Mutations in a nanobody against the electron transfer subunit of dihydroorotate dehydrogenase B

A glutamate projects from a strand of the target, beside loops rich in nonpolar residues and glycine. The target is the electron transfer subunit of bacterial dihydroorotate dehydrogenase B, and the binder is a 116-residue nanobody. All structures and binding effects described here are computed predictions, however plausible, and none is measured.

Target sequence: MNHLRAPVLSNIEVMPGVHLMRLEAPGIAKEARPGQFVMVHCGGDTFLPRPLSVHRVEGDRVALLFSIVGKGTLWLSQTKKGETLDMFGPLGNGFTINPESRNLLLVAGGMGIAPLYFLAEKAASQGKKVTLIHGARTRDALLPVSLPQEYYEKGLPPAGVNVVTATEDGSEGFKGLATQLIPHYLKGIDQVSACGPVAMYKSMAKMPELKDKDVQLSLEIMMGCGVGVCYGCTIKTKKGLKQVCKDGPVFGMKEIIL

Starting nanobody: EVKLVESGGGLVQPGGSLRLSCAASGSDGLLAQMGWYRQTPGKQRDLVADITVTGKTNYGDSVKGRFTISRDNTKNTVYLQMNSLKPEDTAVYYCYGRFAFEGPYWGQGTQVTVSS

The predicted pose of the binder on its target:
Amino acid sequence: MNHLRAPVLSNIEVMPGVHLMRLEAPGIAKEARPGQFVMVHCGGDTFLPRPLSVHRVEGDRVALLFSIVGKGTLWLSQTKKGETLDMFGPLGNGFTINPESRNLLLVAGGMGIAPLYFLAEKAASQGKKVTLIHGARTRDALLPVSLPQEYYEKGLPPAGVNVVTATEDGSEGFKGLATQLIPHYLKGIDQVSACGPVAMYKSMAKMPELKDKDVQLSLEIMMGCGVGVCYGCTIKTKKGLKQVCKDGPVFGMKEIIL
Amino acid sequence: EVKLVESGGGLVQPGGSLRLSCAASGSDGLLAQMGWYRQTPGKQRDLVADITVTGKTNYGDSVKGRFTISRDNTKNTVYLQMNSLKPEDTAVYYCYGRFAFEGPYWGQGTQVTVSS
């Protein structure tokens, strides 16, 4: 875990209310794994720090992709190049990539694309075949479709990643929910990793096609301390109560009581 | 559940002004985008104006220079100042809002009538 004041290299609104922020954070960049998060202090008052998934690592740089949901993230969205952020991490237990796995299916709903982009890039760099299903309400909320390529030094999507899109209104790709695509892409898949709304997880838990698959879910819960001392992030599992900031955010789907 | 409540509609003479407001309730968070569409009978809803949580605005061509959108994030409320009103501005005005990845949510609409 690293505490630092990270210089802001860029902070770009990439969709209404969604920002891509790049930071110089060498300690975090060196240690971060997909599915881990950082805690960012958002202002000079009594605001709690915000947990933000690590979206990408490039050299000594860390990228965060976040949406504005309150006063803290609004403050963060207004931070300019050259300013510094007080932050700490990486925190949490991330996604695992089994060395024997060859084919991965990633399922992203909404903001769940943020940590799954990092996982996709990391797995592809290890020679894995990666399919990323990205679902949203409309096309304007699809990261790989709606963002200019120049925002990423290596382009979008990561090389070697097959991106498939779903929109509920049918404005791009498959008309419907991302979960409806899962059976069509599951052949030969060794691991499934998902990040999105609870409703997506409830749907996945009912799918017989996933019964025998290794499925990991990344959970999002309000956190107070980020290090497991305040118990504000407690969830129920089959092995008892667990803390998302300490024991997660990534859990096996069969482990979680949904 | 997000609930949007419009106010400020009514009857006004050509050249007059109205101010619409729309308050969001039932949400713990800030909407990424808020604004108005309008609809005349038998037609699709047309964008009037929208504004992002950071203050970026967008206007329909027919209202540029006459309407001004603003928002107050402390009240989660969006305002539309309508000046130099014309009979063709007569419509039901619907407030809408969305989070980056959820919505849109719609109000029930408020009637604006511009008539001599």

Numbering runs sequentially along each chain and follows no antibody scheme. In the starting model, that glutamate, E13, forms a salt bridge with binder K56 in CDR2, while V53 of the same loop rests on target I68. In CDR1, L30 makes a backbone-to-backbone hydrogen bond with target V69 and lies against G70 and L74. In CDR3, F101 sits among target M15, V18, G110, M111 and A141, and the backbone of G103 hydrogen-bonds to target R137.

The first mutant combines Q to V at position 33 with T to R at position 52, and it scores above the starting design. The old residues only graze the target, whereas V33 in CDR1 settles against target P16, and R52 in CDR2 lies along P16 and E13 and forms a salt bridge with the glutamate. Binder K56 gives up its own bridge to E13, and L30 leaves target L74. Valine plausibly suits the nonpolar proline ring, and arginine supplies both reach and complementary charge, although this mutant cannot separate their contributions. Both are carried forward in the running best.

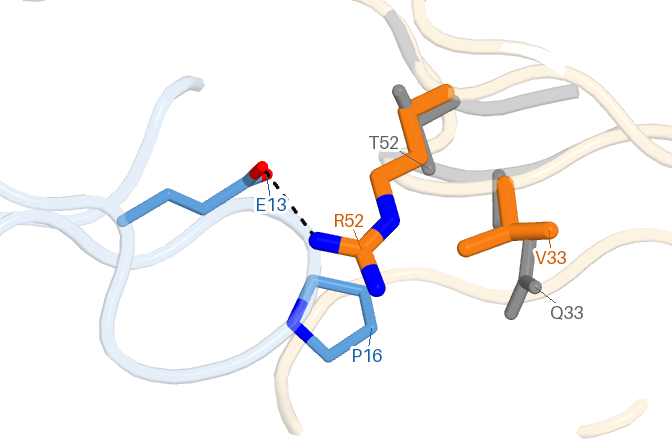
Q to V at position 33 and T to R at position 52 beside target E13 and P16, with old side chains in gray, new ones in orange and target residues in blue. The close-ups each come from a single predicted structure, whose polar contacts are dashed; the discussion ignores those that don't recur across predictions.

With V to L at position 53, computed binding goes down sharply. Leucine still touches target I68, but binder L30 loses its hydrogen bond to V69 and its contact with G70, and V33 comes off P16. The longer side chain may push the neighbouring CDR1 out of position. V53 stays.

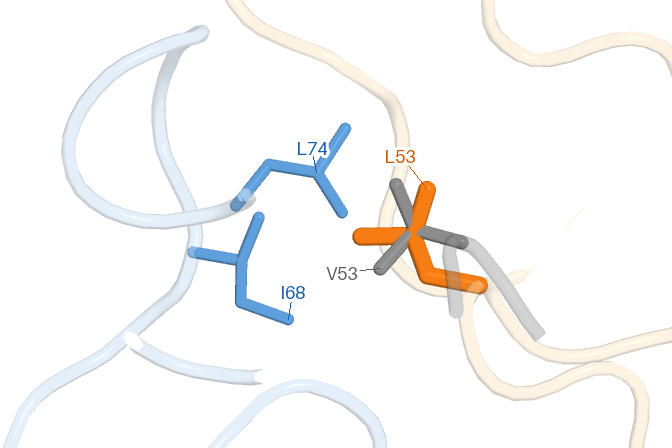
V to L at position 53, with target I68 and L74.

Changing A to M at position 100 puts the mutant far below the running best. The CDR3 alanine lies just within reach of target M15, P16, G17, V18, S67 and A141. With methionine, no reliable binding arrangement emerges, so new contacts cannot be assigned. A likely reading is that the space is too tight for a long side chain.

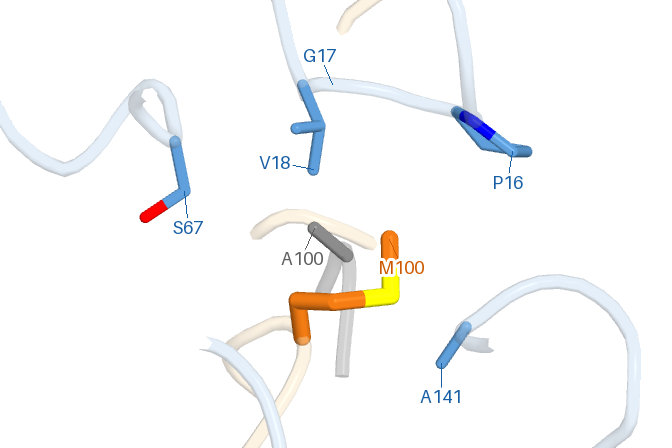
A to M at position 100, with target P16, G17, V18, S67 and A141.

For R to F at position 52, the modelled interface deteriorates. Phenylalanine covers the same target residues, E13 and P16, but cannot form the salt bridge, and the return of binder L30 to target L74 does not compensate. This suggests that the charge of R52 matters in addition to its bulk, and the arginine is retained.

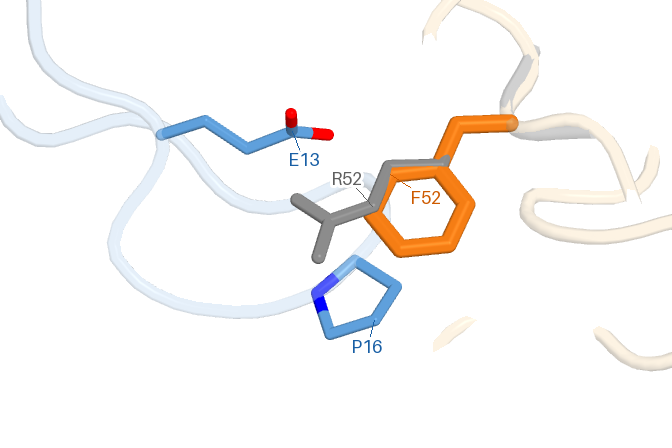
R to F at position 52, with target E13 and P16.

The next mutant pairs T to F at position 54 with F to L at position 101, and it scores far below the running best. Beforehand, T54 in CDR2 skirts target E13, H19, I68, L74 and S77, and F101 occupies its largely nonpolar pocket. The mutant cannot be placed on the target with confidence, and the loss cannot be divided between the two mutations.

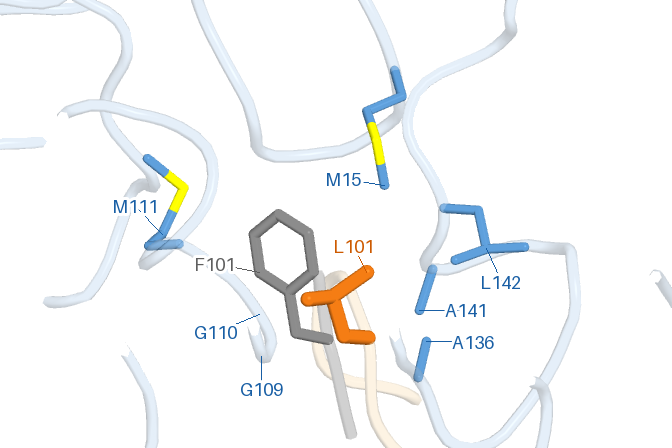
F to L at position 101, laid onto the earlier design's pose, with target M15, G109, G110, M111, A136, A141 and L142.

G to W at position 103 leaves computed binding about level. In place of the glycine's backbone hydrogen bond to target R137, tryptophan lies against R137, E168 and D169 and hydrogen-bonds to E168. Binder E102 takes up a backbone bond to R137 and L30 regains target L74, but binder R98 moves close to the like-charged R137. Gains and costs may cancel, and the mutation is not kept.

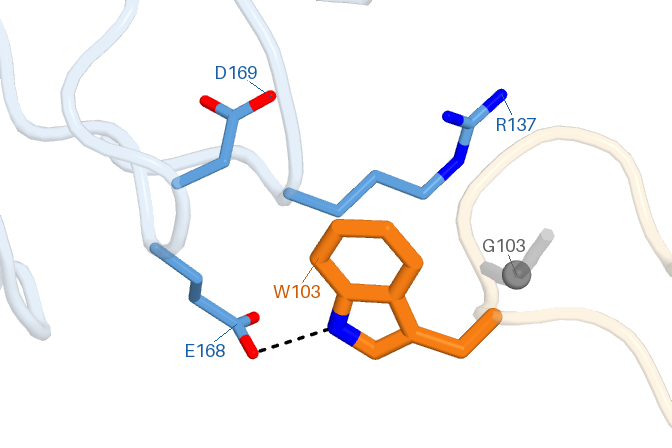
G to W at position 103, with target R137, E168 and D169.

When R to F at position 52 is joined by F to W at position 101, computed binding goes down. The salt bridge to target E13 is again missing, while tryptophan keeps the pocket contacts of phenylalanine and also reaches target I113. Since the position 52 mutation is unfavorable alone, tryptophan cannot be blamed, but its added reach does not rescue the mutant.

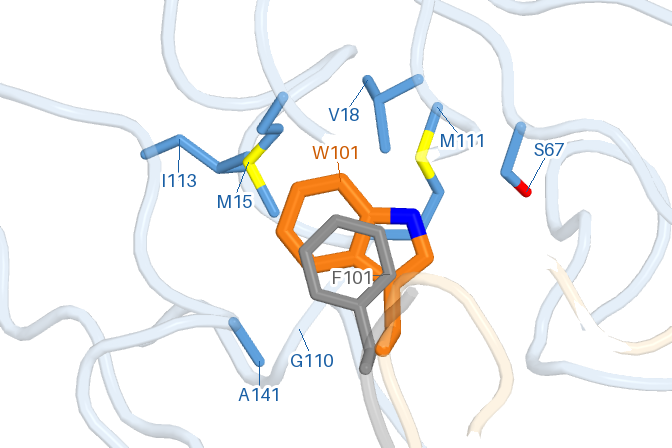
F to W at position 101, with target M15, V18, S67, G110, M111, I113 and A141.

F to Y at position 101, made alone, causes the modelled interface to deteriorate greatly. Tyrosine touches the same target residues as phenylalanine, and the only contact lost is between binder V33 and target P16. The contacts hardly explain so large a drop. One possibility is the cost of burying a hydroxyl group in nonpolar surroundings.

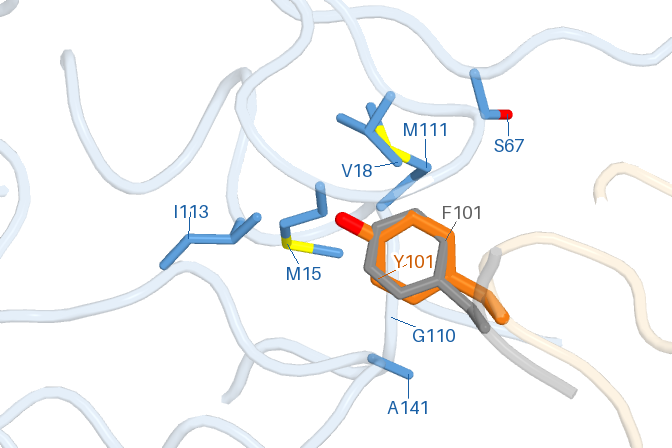
F to Y at position 101, with target M15, V18, S67, G110, M111, I113 and A141.

The mutant with A to V at position 100 scores below the running best. Valine presses on target G17 and V18, and binder L30 and V53 both gain contact with target L74. However, F101 loses target M15 and V18, and G103 loses its bond to R137. Extra bulk here appears to displace the adjacent phenylalanine, in keeping with the methionine result.

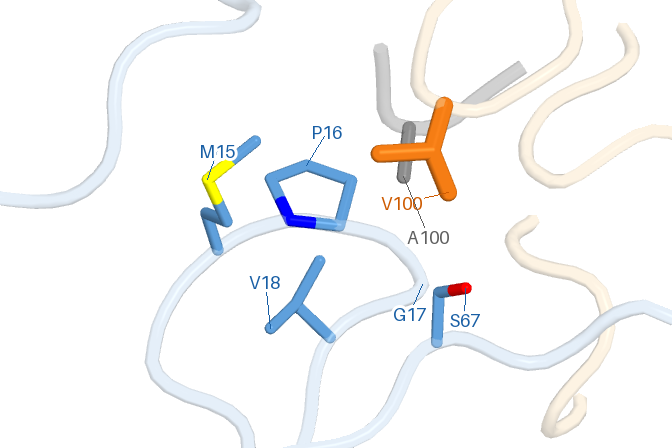
A to V at position 100, with target M15, P16, G17, V18 and S67.

With G to R at position 29, computed binding goes up. Both residues merely brush target V69 from CDR1 in this comparison, so the contacts do not account for the gain. Replacing glycine might restrain the loop, but that is conjecture. R29 joins the running best.

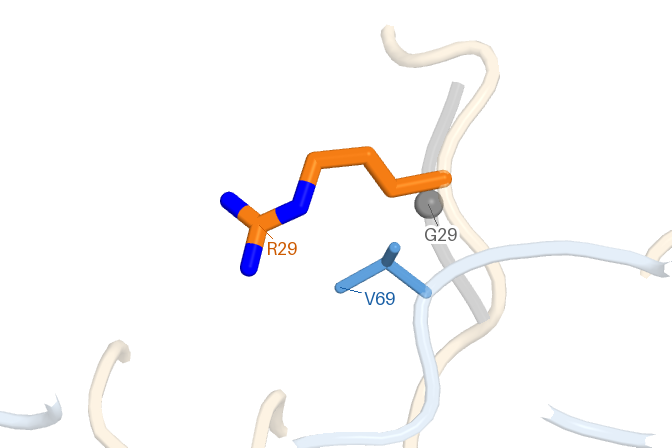
G to R at position 29, with target V69.

Combining L to I at position 30 with F to M at position 101 gives about the same score as the running best. Isoleucine keeps the backbone bond to target V69 and the contacts with V69 and G70, but lacks leucine's contact with L74. Methionine gives up target V18 and reaches I113 and L143, while binder A100 meets target G17 and G103 loses its bond to R137. A flexible nonpolar chain seems acceptable in the pocket, at least in this pairing. Neither mutation is carried forward.

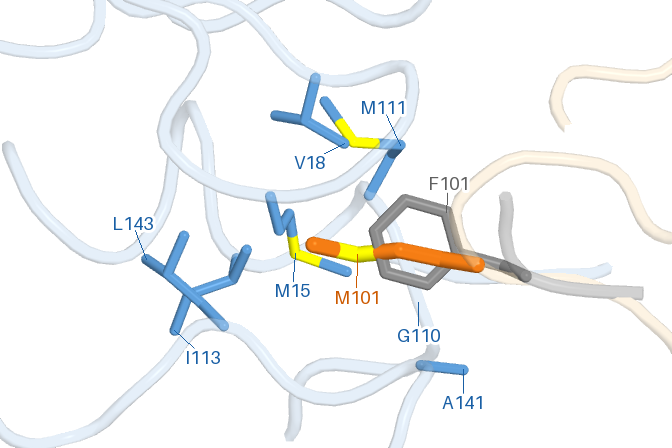
F to M at position 101, with target M15, V18, G110, M111, I113, A141 and L143.

T to N at position 54 makes little difference to the modelled interface. Asparagine turns the threonine's glancing approach into a hydrogen bond with target E13. That glutamate is already paired with binder R52, so another polar partner may add little. T54 remains.

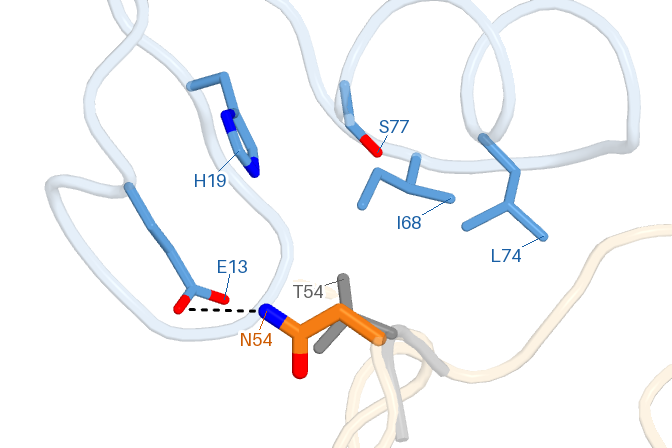
T to N at position 54, with target E13, H19, I68, L74 and S77.

After L to Y at position 30, the modelled interface improves. Tyrosine preserves the backbone bond to target V69 and the contacts with V69 and G70, and it exchanges L74 for K71 in the same helix. An aromatic ring can lie along the hydrocarbon portion of a lysine, which may explain the gain. This mutant becomes the running best.

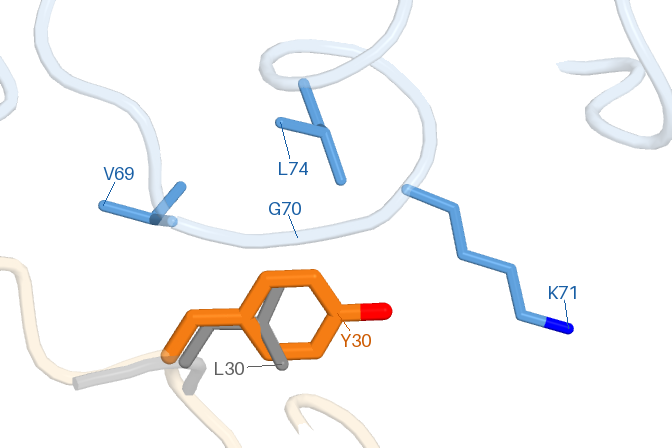
L to Y at position 30, with target V69, G70, K71 and L74.

T to F at position 54, now on its own, sends computed binding far down. Where threonine sits lightly near several target residues, phenylalanine lies against the charged E13. A large nonpolar ring probably fits poorly at a spot that accepts small polar side chains. This mutation could be enough to explain the earlier drop in combination with leucine at position 101, leaving the effect of that leucine unknown.

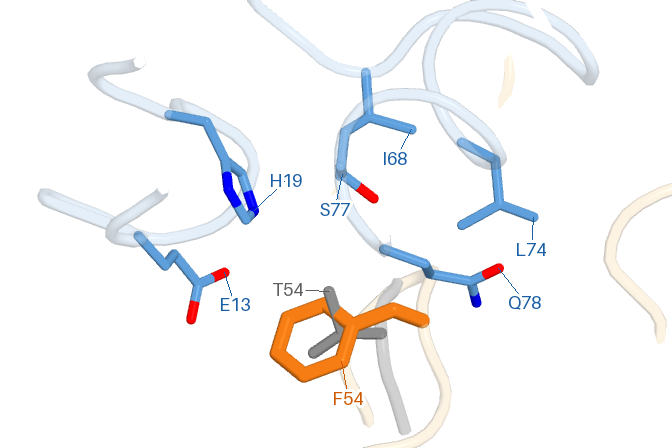
T to F at position 54, with target E13, H19, I68, L74, S77 and Q78.

A mutant carrying A to P at position 100 and F to H at position 101 scores below the running best. Proline bears on target G17 and V18, as valine does. Histidine hydrogen-bonds to the backbone of target A141 but loses contact with V18. Crowding at position 100, polarity at position 101, or both could be responsible.

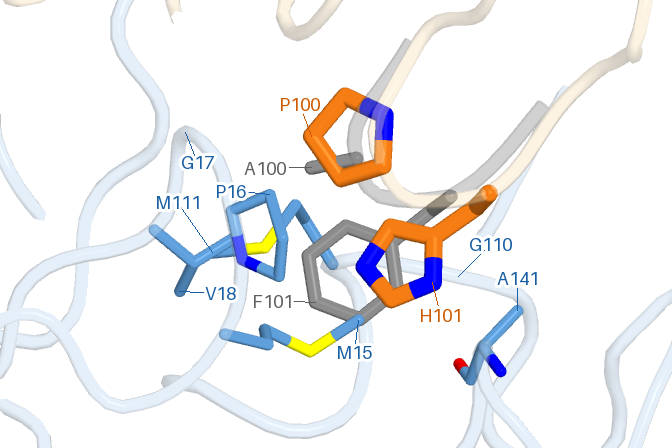
A to P at position 100 and F to H at position 101, with target M15, P16, G17, V18, G110, M111 and A141.

For R to K at position 98, computed binding is essentially unchanged. The CDR3 arginine rests against target D140, whereas lysine finds no lasting partner. That contact therefore seems to contribute little, and R98 stays in place.

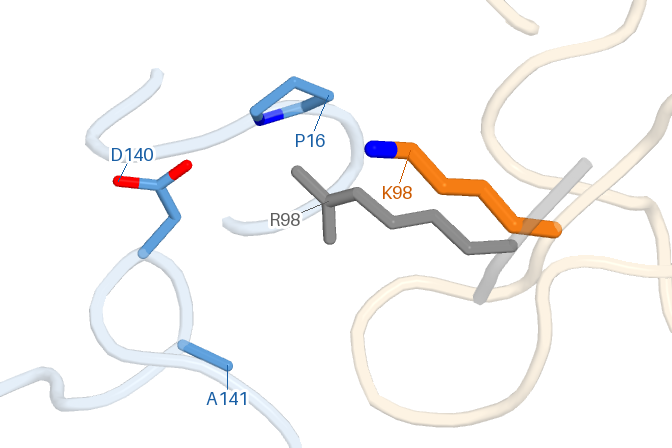
R to K at position 98, with target P16, D140 and A141.

With Y to H at position 30 and F to Y at position 101, the modelled interface deteriorates markedly. Histidine retains the backbone bond to target V69 and the contact with G70, but no longer lies against V69 or K71. Tyrosine keeps the pocket contacts and hydrogen-bonds to the backbone of target A141, and binder V53 gains target L74. The drop echoes that of tyrosine alone at position 101, despite the new bond, so the share due to histidine is uncertain.

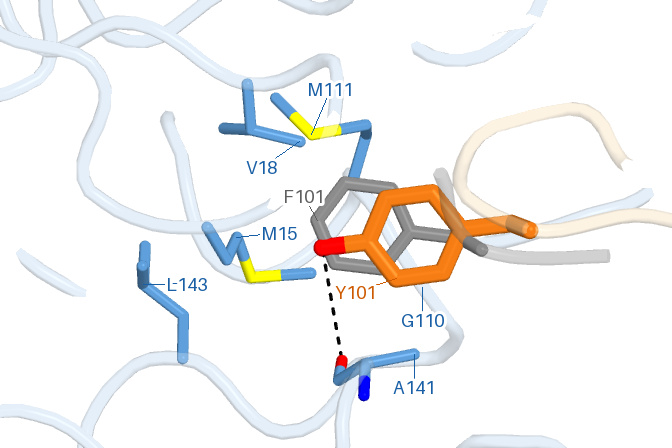
F to Y at position 101, with target M15, V18, G110, M111, A141 and L143.

The overall best design carries G to R at position 29, L to Y at position 30, Q to V at position 33 and T to R at position 52. It scores far above the start, and its interface is predicted with confidence. In this model, binder R29 rests on target V69 and binder P104 on target T138.

Final nanobody: EVKLVESGGGLVQPGGSLRLSCAASGSDRYLAVMGWYRQTPGKQRDLVADIRVTGKTNYGDSVKGRFTISRDNTKNTVYLQMNSLKPEDTAVYYCYGRFAFEGPYWGQGTQVTVSS

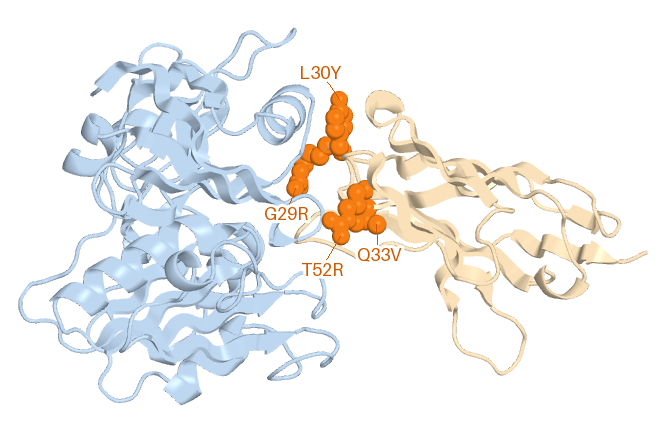
The whole final complex, with the target in pale blue, the binder in pale orange and the side chains that differ from the start as orange spheres.

Against this target, the predictions favor a nonpolar side chain at binder position 101, in the pocket formed by target M15, V18, G110, M111 and A141. Phenylalanine is the best-supported choice, with methionine a possible alternative. They favor arginine at position 52 to pair with target E13, accompanied by valine at position 33 against P16. Along target I68 to K71, they favor valine at position 53, arginine at position 29, and tyrosine at position 30 with its backbone bonded to V69. Position 100 is best left as alanine and position 54 small and polar. The changes to avoid are tyrosine at 101, added bulk at 100, leucine at 53, and phenylalanine at 52 or 54. Extra hydrogen bonds from positions 54 and 103 bring no predicted advantage.